Q: The target is 50S ribosomal protein L33 from Pseudomonadota.

Target sequence: MADKIVIMLLNLNLERPTTLGAPFFQATVAAVMDLEVEMYFAGDSAKLLIRGVAETIHPGTAHEKSVYSFMQDAHEAGCRFFACAGAMEEHGLTLDNAIPQLDGVHGGGTFIGEVIEDHVVTLTY

Starting minibinder sequence: SNKLTLVIVIDGRGRITLYVYDPDGRLLVKFPLTKELAELARRVFRDYDAIDGPDPELELKVEPIN

Modelled complex:
């Protein structure tokens, strides 16, 4: 029986903010249901981990909640945030300029090692 | 699609429990919540519904016990 969800944020388009709430909402729901939730930020998604970026992005036109606020809620619910190392270098993300919710930096081997386990379900965005 | 129903039950002593039901009404999860986590869940559901409307496959209910 699955007890862990790993979410790969590979293809998020920061130019289309209405699509950016769903992964954090689903991560929050999973964490509330007592599942272990990890989110891997790859590609352009890693920009969301740089302080000040996600705060300026709003998924709803009639709602004041930023993408960063959704990220904060997901992390408060227990989700863990990991940056993919290659994406950090590509976008200038460092441990010094990262949001406080960044829990670690991993390469692809860590991700693959987790998602091949029988108890893990993977979502990719 | 499979609808999951999440029910937060708040008893007369302030204990908060999450129940998750599958579409057949079978209990999948019974889990105690802190007040903080229950409030967070309600806020996130409300906030996300404001973006995309209610999710047809995921419903949150809050029920007091009298």
């Amino acid at each position: 029986m699955a007890d862990k969800i790993v979410i790969m944020l590979l293809n998020l388009n920061l130019e289309r903010p209405t699509t950016l709430g769903a992964p954090f909402f689903q991560a929050t729901v999973a964490a509330v249901m007592d599942l272990e939730v990890e989110m891997y930020f790859a590609g352009d998604s890693a920009k969301l981990l740089i302080r000040g970026v996600a705060e300026t992005i709003h998924p709803g036109t009639a709602h004041e909640k930023s993408v960063y606020s959704f990220m904060q809620d997901a992390h408060e619910a227990g989700c863990r945030f990991f940056a993919c190392a290659g994406a950090m270098e590509e976008h200038g993300l460092t441990l010094d300029n990262a949001i406080p919710q960044l829990d670690g930096v991993h390469g692809g081997g860590t991700f693959i090692g987790e998602v091949i386990e029988d108890h893990v379900v993977t979502l990719t965005y | 699609s499979n609808k999951l129903t999440l029910v937060i039950v708040i008893d007369g002593r302030g204990r908060i429990t999450l129940y998750v039901y599958d579409p057949d009404g079978r209990l999948l999860v019974k889990f105690p919540l802190t007040k903080e986590l229950a409030e967070l869940a309600r806020r996130v559901f409300r906030d996300y519904d404001a973006i995309d409307g209610p999710d047809p496959e995921l419903e949150l209910k809050v029920e007091p016990i009298n």

A: All structures and outcomes here are computed predictions, with no confirmation by experiment.

Q: Does the binder substitution D52Y weaken or strengthen association with the target?

A: It greatly strengthens the predicted association, and this design becomes the reference. The start has no reliably modelled binding position. Y52, in the binder's helix, lies against target T18 and G21 and hydrogen-bonds to their backbone. Glycine leaves the backbone accessible, which may suit a flat ring with a hydroxyl tip.

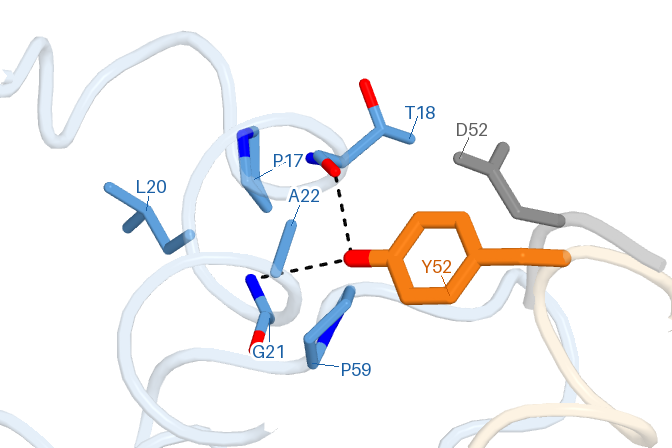
D52Y near target T18 and G21, with the old side chain gray, the new one orange and target residues blue. In every panel, a dashed line is a polar contact in that particular model; the text counts only contacts that most of the models share.

Q: Does the L40K design bind less well than the reference?

A: Yes, far less well in the prediction. Helix residue L40 rests against target E76 and A77. Lysine keeps those contacts and forms salt bridges with target D73 and E76, but binder R43 loses its bridge to E76. The new charge may compete with R43 while sacrificing nonpolar packing.

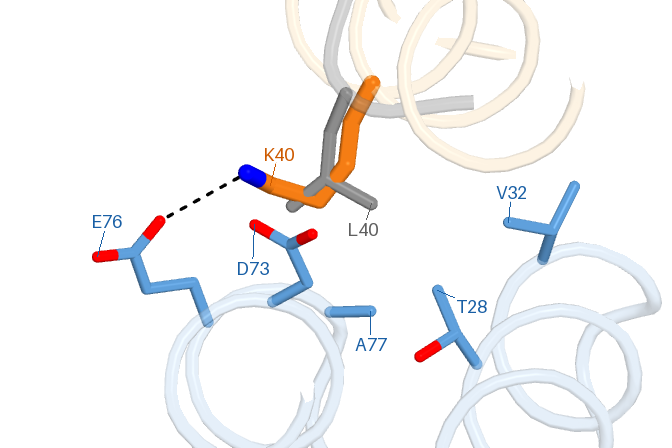
L40K beside target D73, E76 and A77.

Q: How would you characterise the effect of I65V on binding?

A: Neutral: predicted binding is essentially unaltered, so I65 stays. Neither side chain at this loop position makes lasting contact with the target.

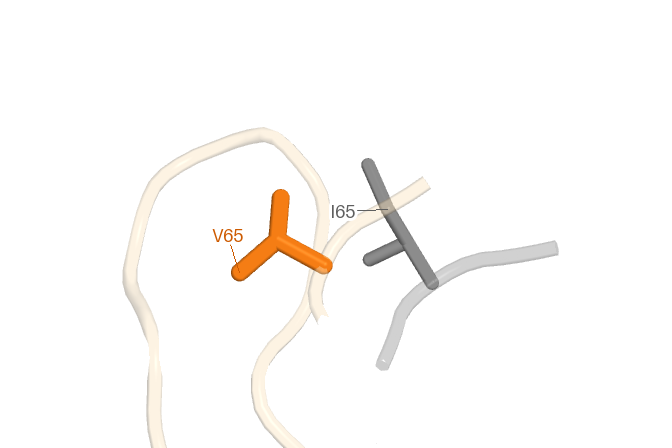
I65V, with no target residue near enough to draw.

Q: Is the binder worse after Y48V?

A: Yes, it is predicted to bind far worse. From the helix, Y48 meets target A22 and F25. Valine keeps F25 and reaches target F70 but loses A22, while binder V44 loses F70. A short, branched side chain probably cannot cover the same surface as the ring.

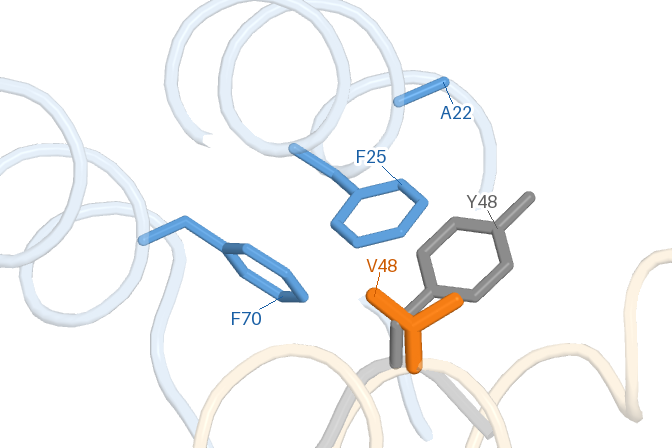
Y48V with target A22, F25 and F70.

Q: Does L6G weaken or strengthen the association?

A: It weakens it in the model. L6, on the first strand, only grazes target V29 and M33, and glycine loses even that. Glycine may also destabilise the binder's sheet.

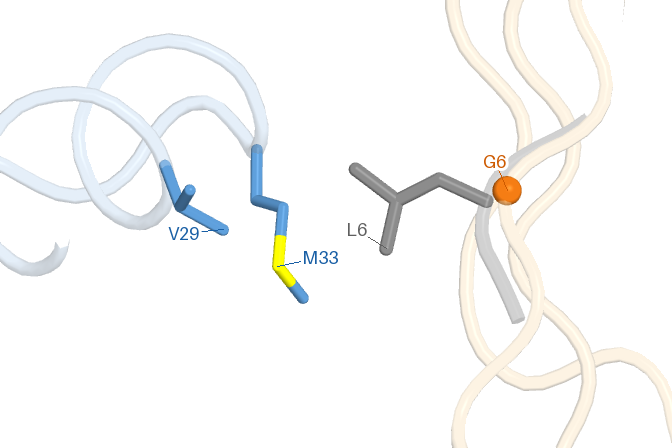
L6G near target V29 and M33.

Q: Does L18F bind less well than the reference?

A: Yes, predicted binding drops. L18, on the second strand, touches target V32, and phenylalanine adds M33. The contacts alone do not explain the drop, though the ring may fit awkwardly.

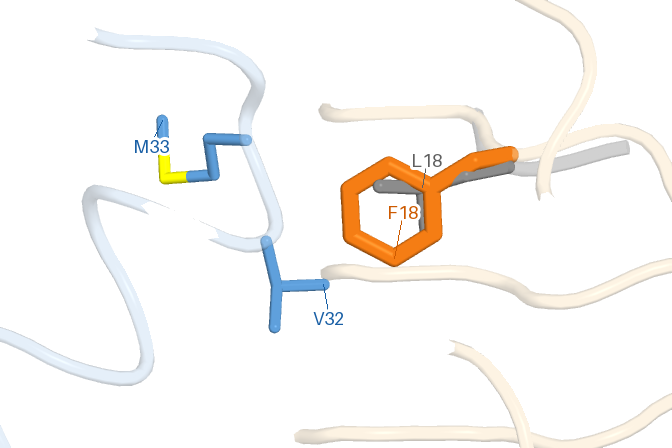
L18F beside target V32 and M33.

Q: Characterise the combined effect of L37F, L40F and I51S.

A: Strongly unfavourable: modelled binding suffers. Along the helix, position 37 shifts from target A77 to V32, and F40 adds target T28 and D73. I51 nestles against target P59, G60, E64 and F70, a region serine only brushes. Crowding by the rings or lost packing at 51 could be responsible, but their effects cannot be separated.

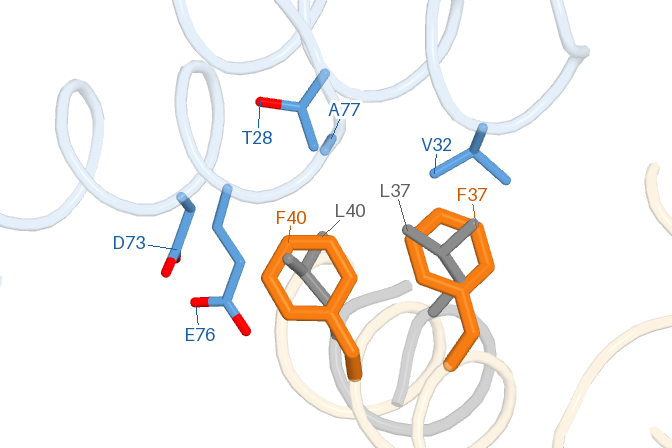
L37F and L40F with target T28, V32, D73, E76 and A77.

Q: Is the binder worse after its own V29 changes, in V29R?

A: No, it is predicted to bind better and becomes the reference. On the third strand, valine scarcely reaches target M33. Arginine lies against target M33 and L35, and binder L4 also gains M33. No salt bridge appears, so the benefit plausibly comes from arginine's reach.

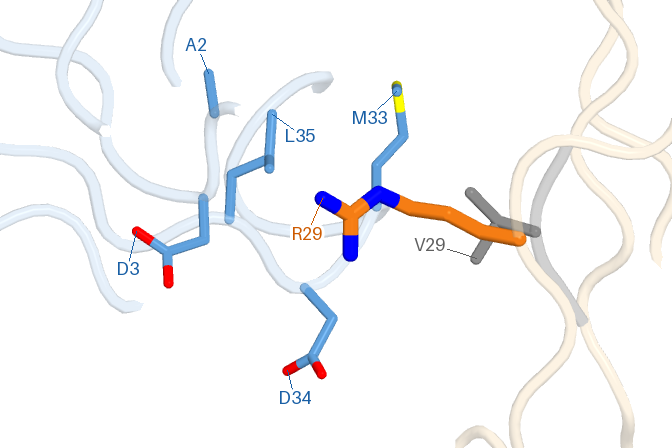
Binder V29R near target M33, D34 and L35.

Q: Do F31L, L40I and D55S together weaken or strengthen the association?

A: They strengthen the computed association, and all three enter the reference. Strand position 31 keeps target D34 but gives up V32 and M33, while binder L33 picks up V32. I40 retains leucine's contacts with target E76 and A77. In a loop, S55 meets target F25, where aspartate had no stable contact. Removing a charge near that ring may help, but no substitution can be credited alone.

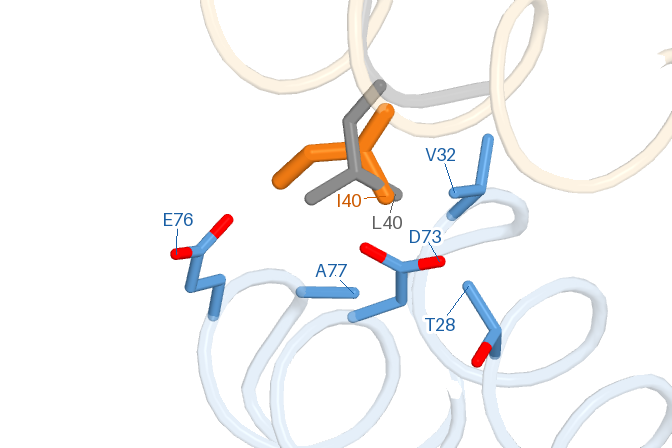
L40I beside target E76 and A77.

Q: Does I51Y bind less well than this reference?

A: No, about as well by prediction, and I51 stays. Tyrosine keeps target P59, G60 and F70, loses E64, and hydrogen-bonds to the backbone of H63 and K65. Binder D47 also bonds to target H63. These bonds may merely repay the cost of displacing water.

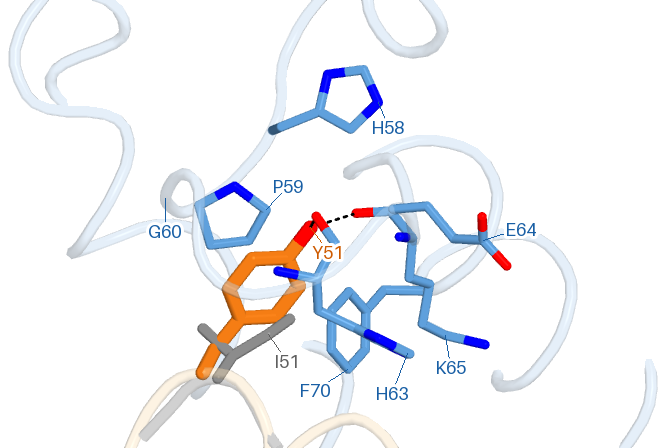
I51Y among target P59, G60, H63, K65 and F70.

Q: What is the effect of P23K, A41L and P64Y together?

A: Neutral: expected binding is about the same, and none is kept. Loop positions 23 and 64 have no stable target contact before or after. Helix residue A41 touches target V32, and leucine extends to target V29, so the extra bulk seems tolerated in this combination.

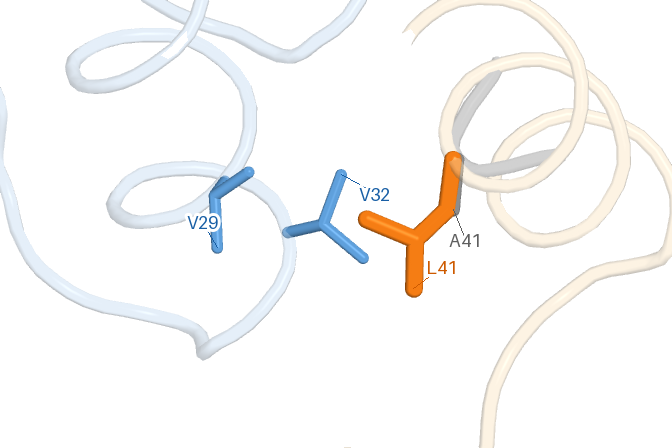
A41L with target V29 and V32.

Q: Is the binder worse after L37W, V44M and F45Y?

A: Yes, far worse in the model. W37 adds target A31 and V32 to A77, and M44 adds target D73 to F25, T28 and F70. Y45 keeps target F25 but loses target V29, as does binder L6. Enlarging these helix residues together may disturb a close nonpolar fit.

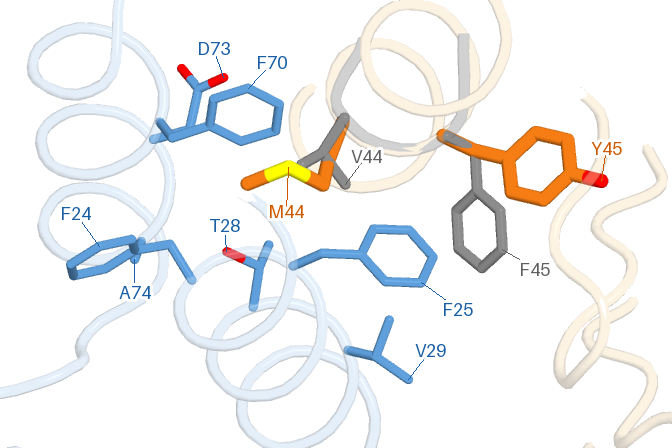
V44M and F45Y with target F25, T28, V29, F70 and D73.

Q: Do L4I, L18T and R29M weaken or strengthen the association?

A: They greatly weaken the predicted association. Position 4 loses target M33, and position 18 loses target V32 and M33. M29 still touches M33 but lacks the hydrogen bond that arginine makes to its backbone in the reference. The sheet seems to lose its hold on this patch, though no single cause is isolated.

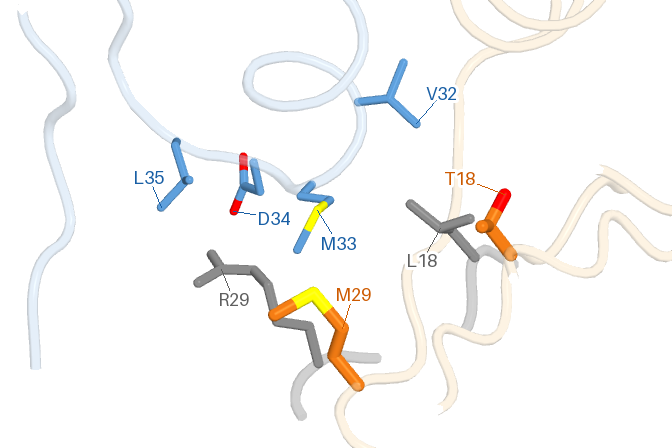
R29M and L18T near target V32, M33, D34 and L35.

Q: Does L18S alone bind less well than the reference?

A: Yes, less well as modelled. Serine loses leucine's contacts with target V32 and M33, and binder L6 and R29 lose packing too. Since phenylalanine also scores worse here, the site appears to prefer a medium-sized nonpolar side chain.

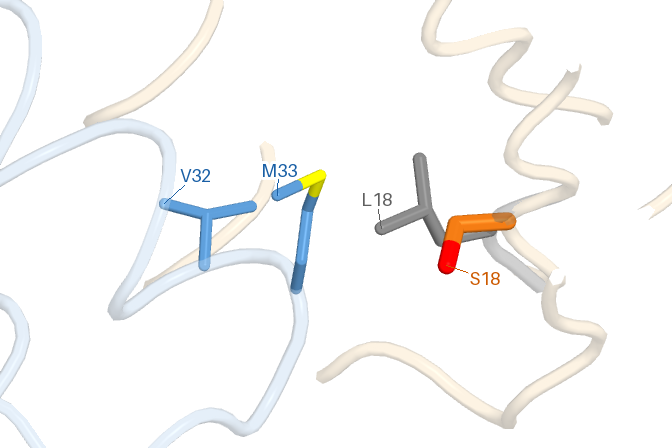
L18S with target V32 and M33.

Q: Characterise the effect of Y48M.

A: Unfavourable: predicted binding suffers. Like valine, methionine keeps target F25 and trades A22 for F70. Binder S55 also loses F25. Both results suggest that being nonpolar is insufficient here, and that tyrosine's shape matters.

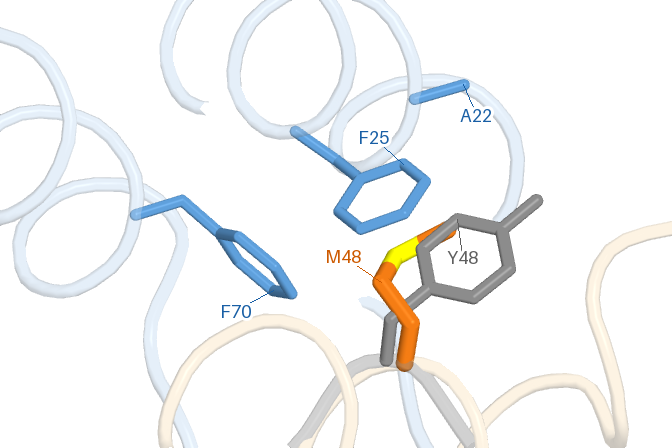
Y48M beside target A22, F25 and F70.

Q: Is the binder worse after L58A?

A: No, it is expected to bind about the same, and the reference stands. L58, on the fourth strand, touches target F25 and V29, whereas alanine does not. Those contacts may be dispensable because binder F45 covers the same residues.

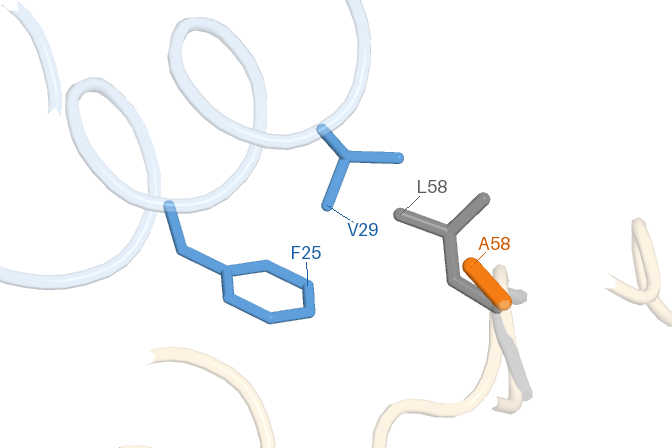
L58A near target F25 and V29.

Q: Does L6Y weaken or strengthen the association?

A: It weakens it in the prediction. Tyrosine keeps target V29 and M33, adds V32 and hydrogen-bonds to the V29 backbone, but binder L4 loses M33. Taken with glycine's result, this suggests that leucine fills the space without displacing its neighbours.

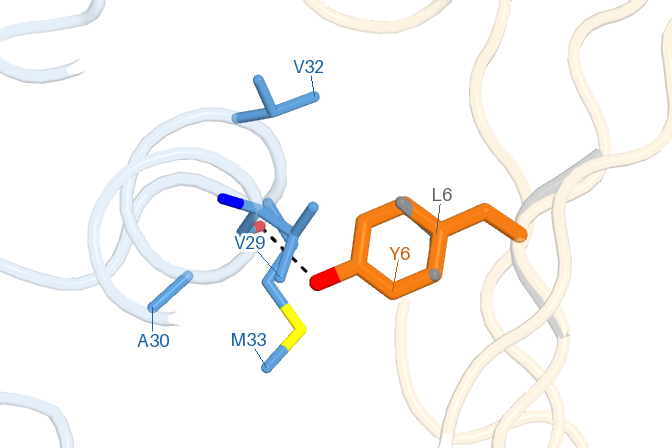
L6Y with target V29, V32 and M33.

Q: Which design is best overall?

A: The one carrying V29R, F31L, L40I, D52Y and D55S. It has a confidently modelled interface and is predicted to bind far better than the start.

Its sequence: SNKLTLVIVIDGRGRITLYVYDPDGRLLRKLPLTKELAEIARRVFRDYDAIYGPSPELELKVEPIN

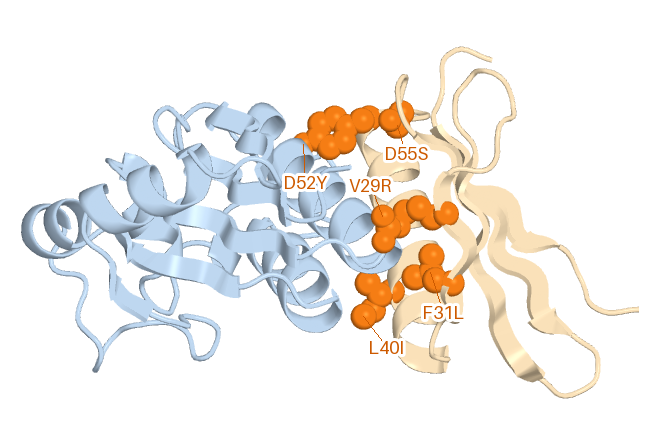
The whole final complex, with the target pale blue, the binder pale orange and side chains that differ from the start as orange spheres.

Q: What does this target want from a binder?

A: The predictions favour a helix and sheet that fit closely against a largely nonpolar surface. On the binder's helix, they favour tyrosine at 52 for the backbone of target T18 and G21, and tyrosine at 48 for target A22 and F25. Position 40 suits leucine or isoleucine, with nearby R43 pairing with target D73 and E76. Nonpolar V44, F45 and I51 cover the area around target F25 and F70, although 44 and 45 are not tested alone and 51 also accepts tyrosine.

On the sheet, they favour leucines at 6 and 18 against the patch formed by target V29, V32 and M33, and arginine at binder position 29 reaching target M33.

They disfavour lysine at 40, valine or methionine at 48, much smaller or aromatic residues at 6 and 18, and enlarging several helix contacts at once. Extra contacts alone do not ensure better predicted binding.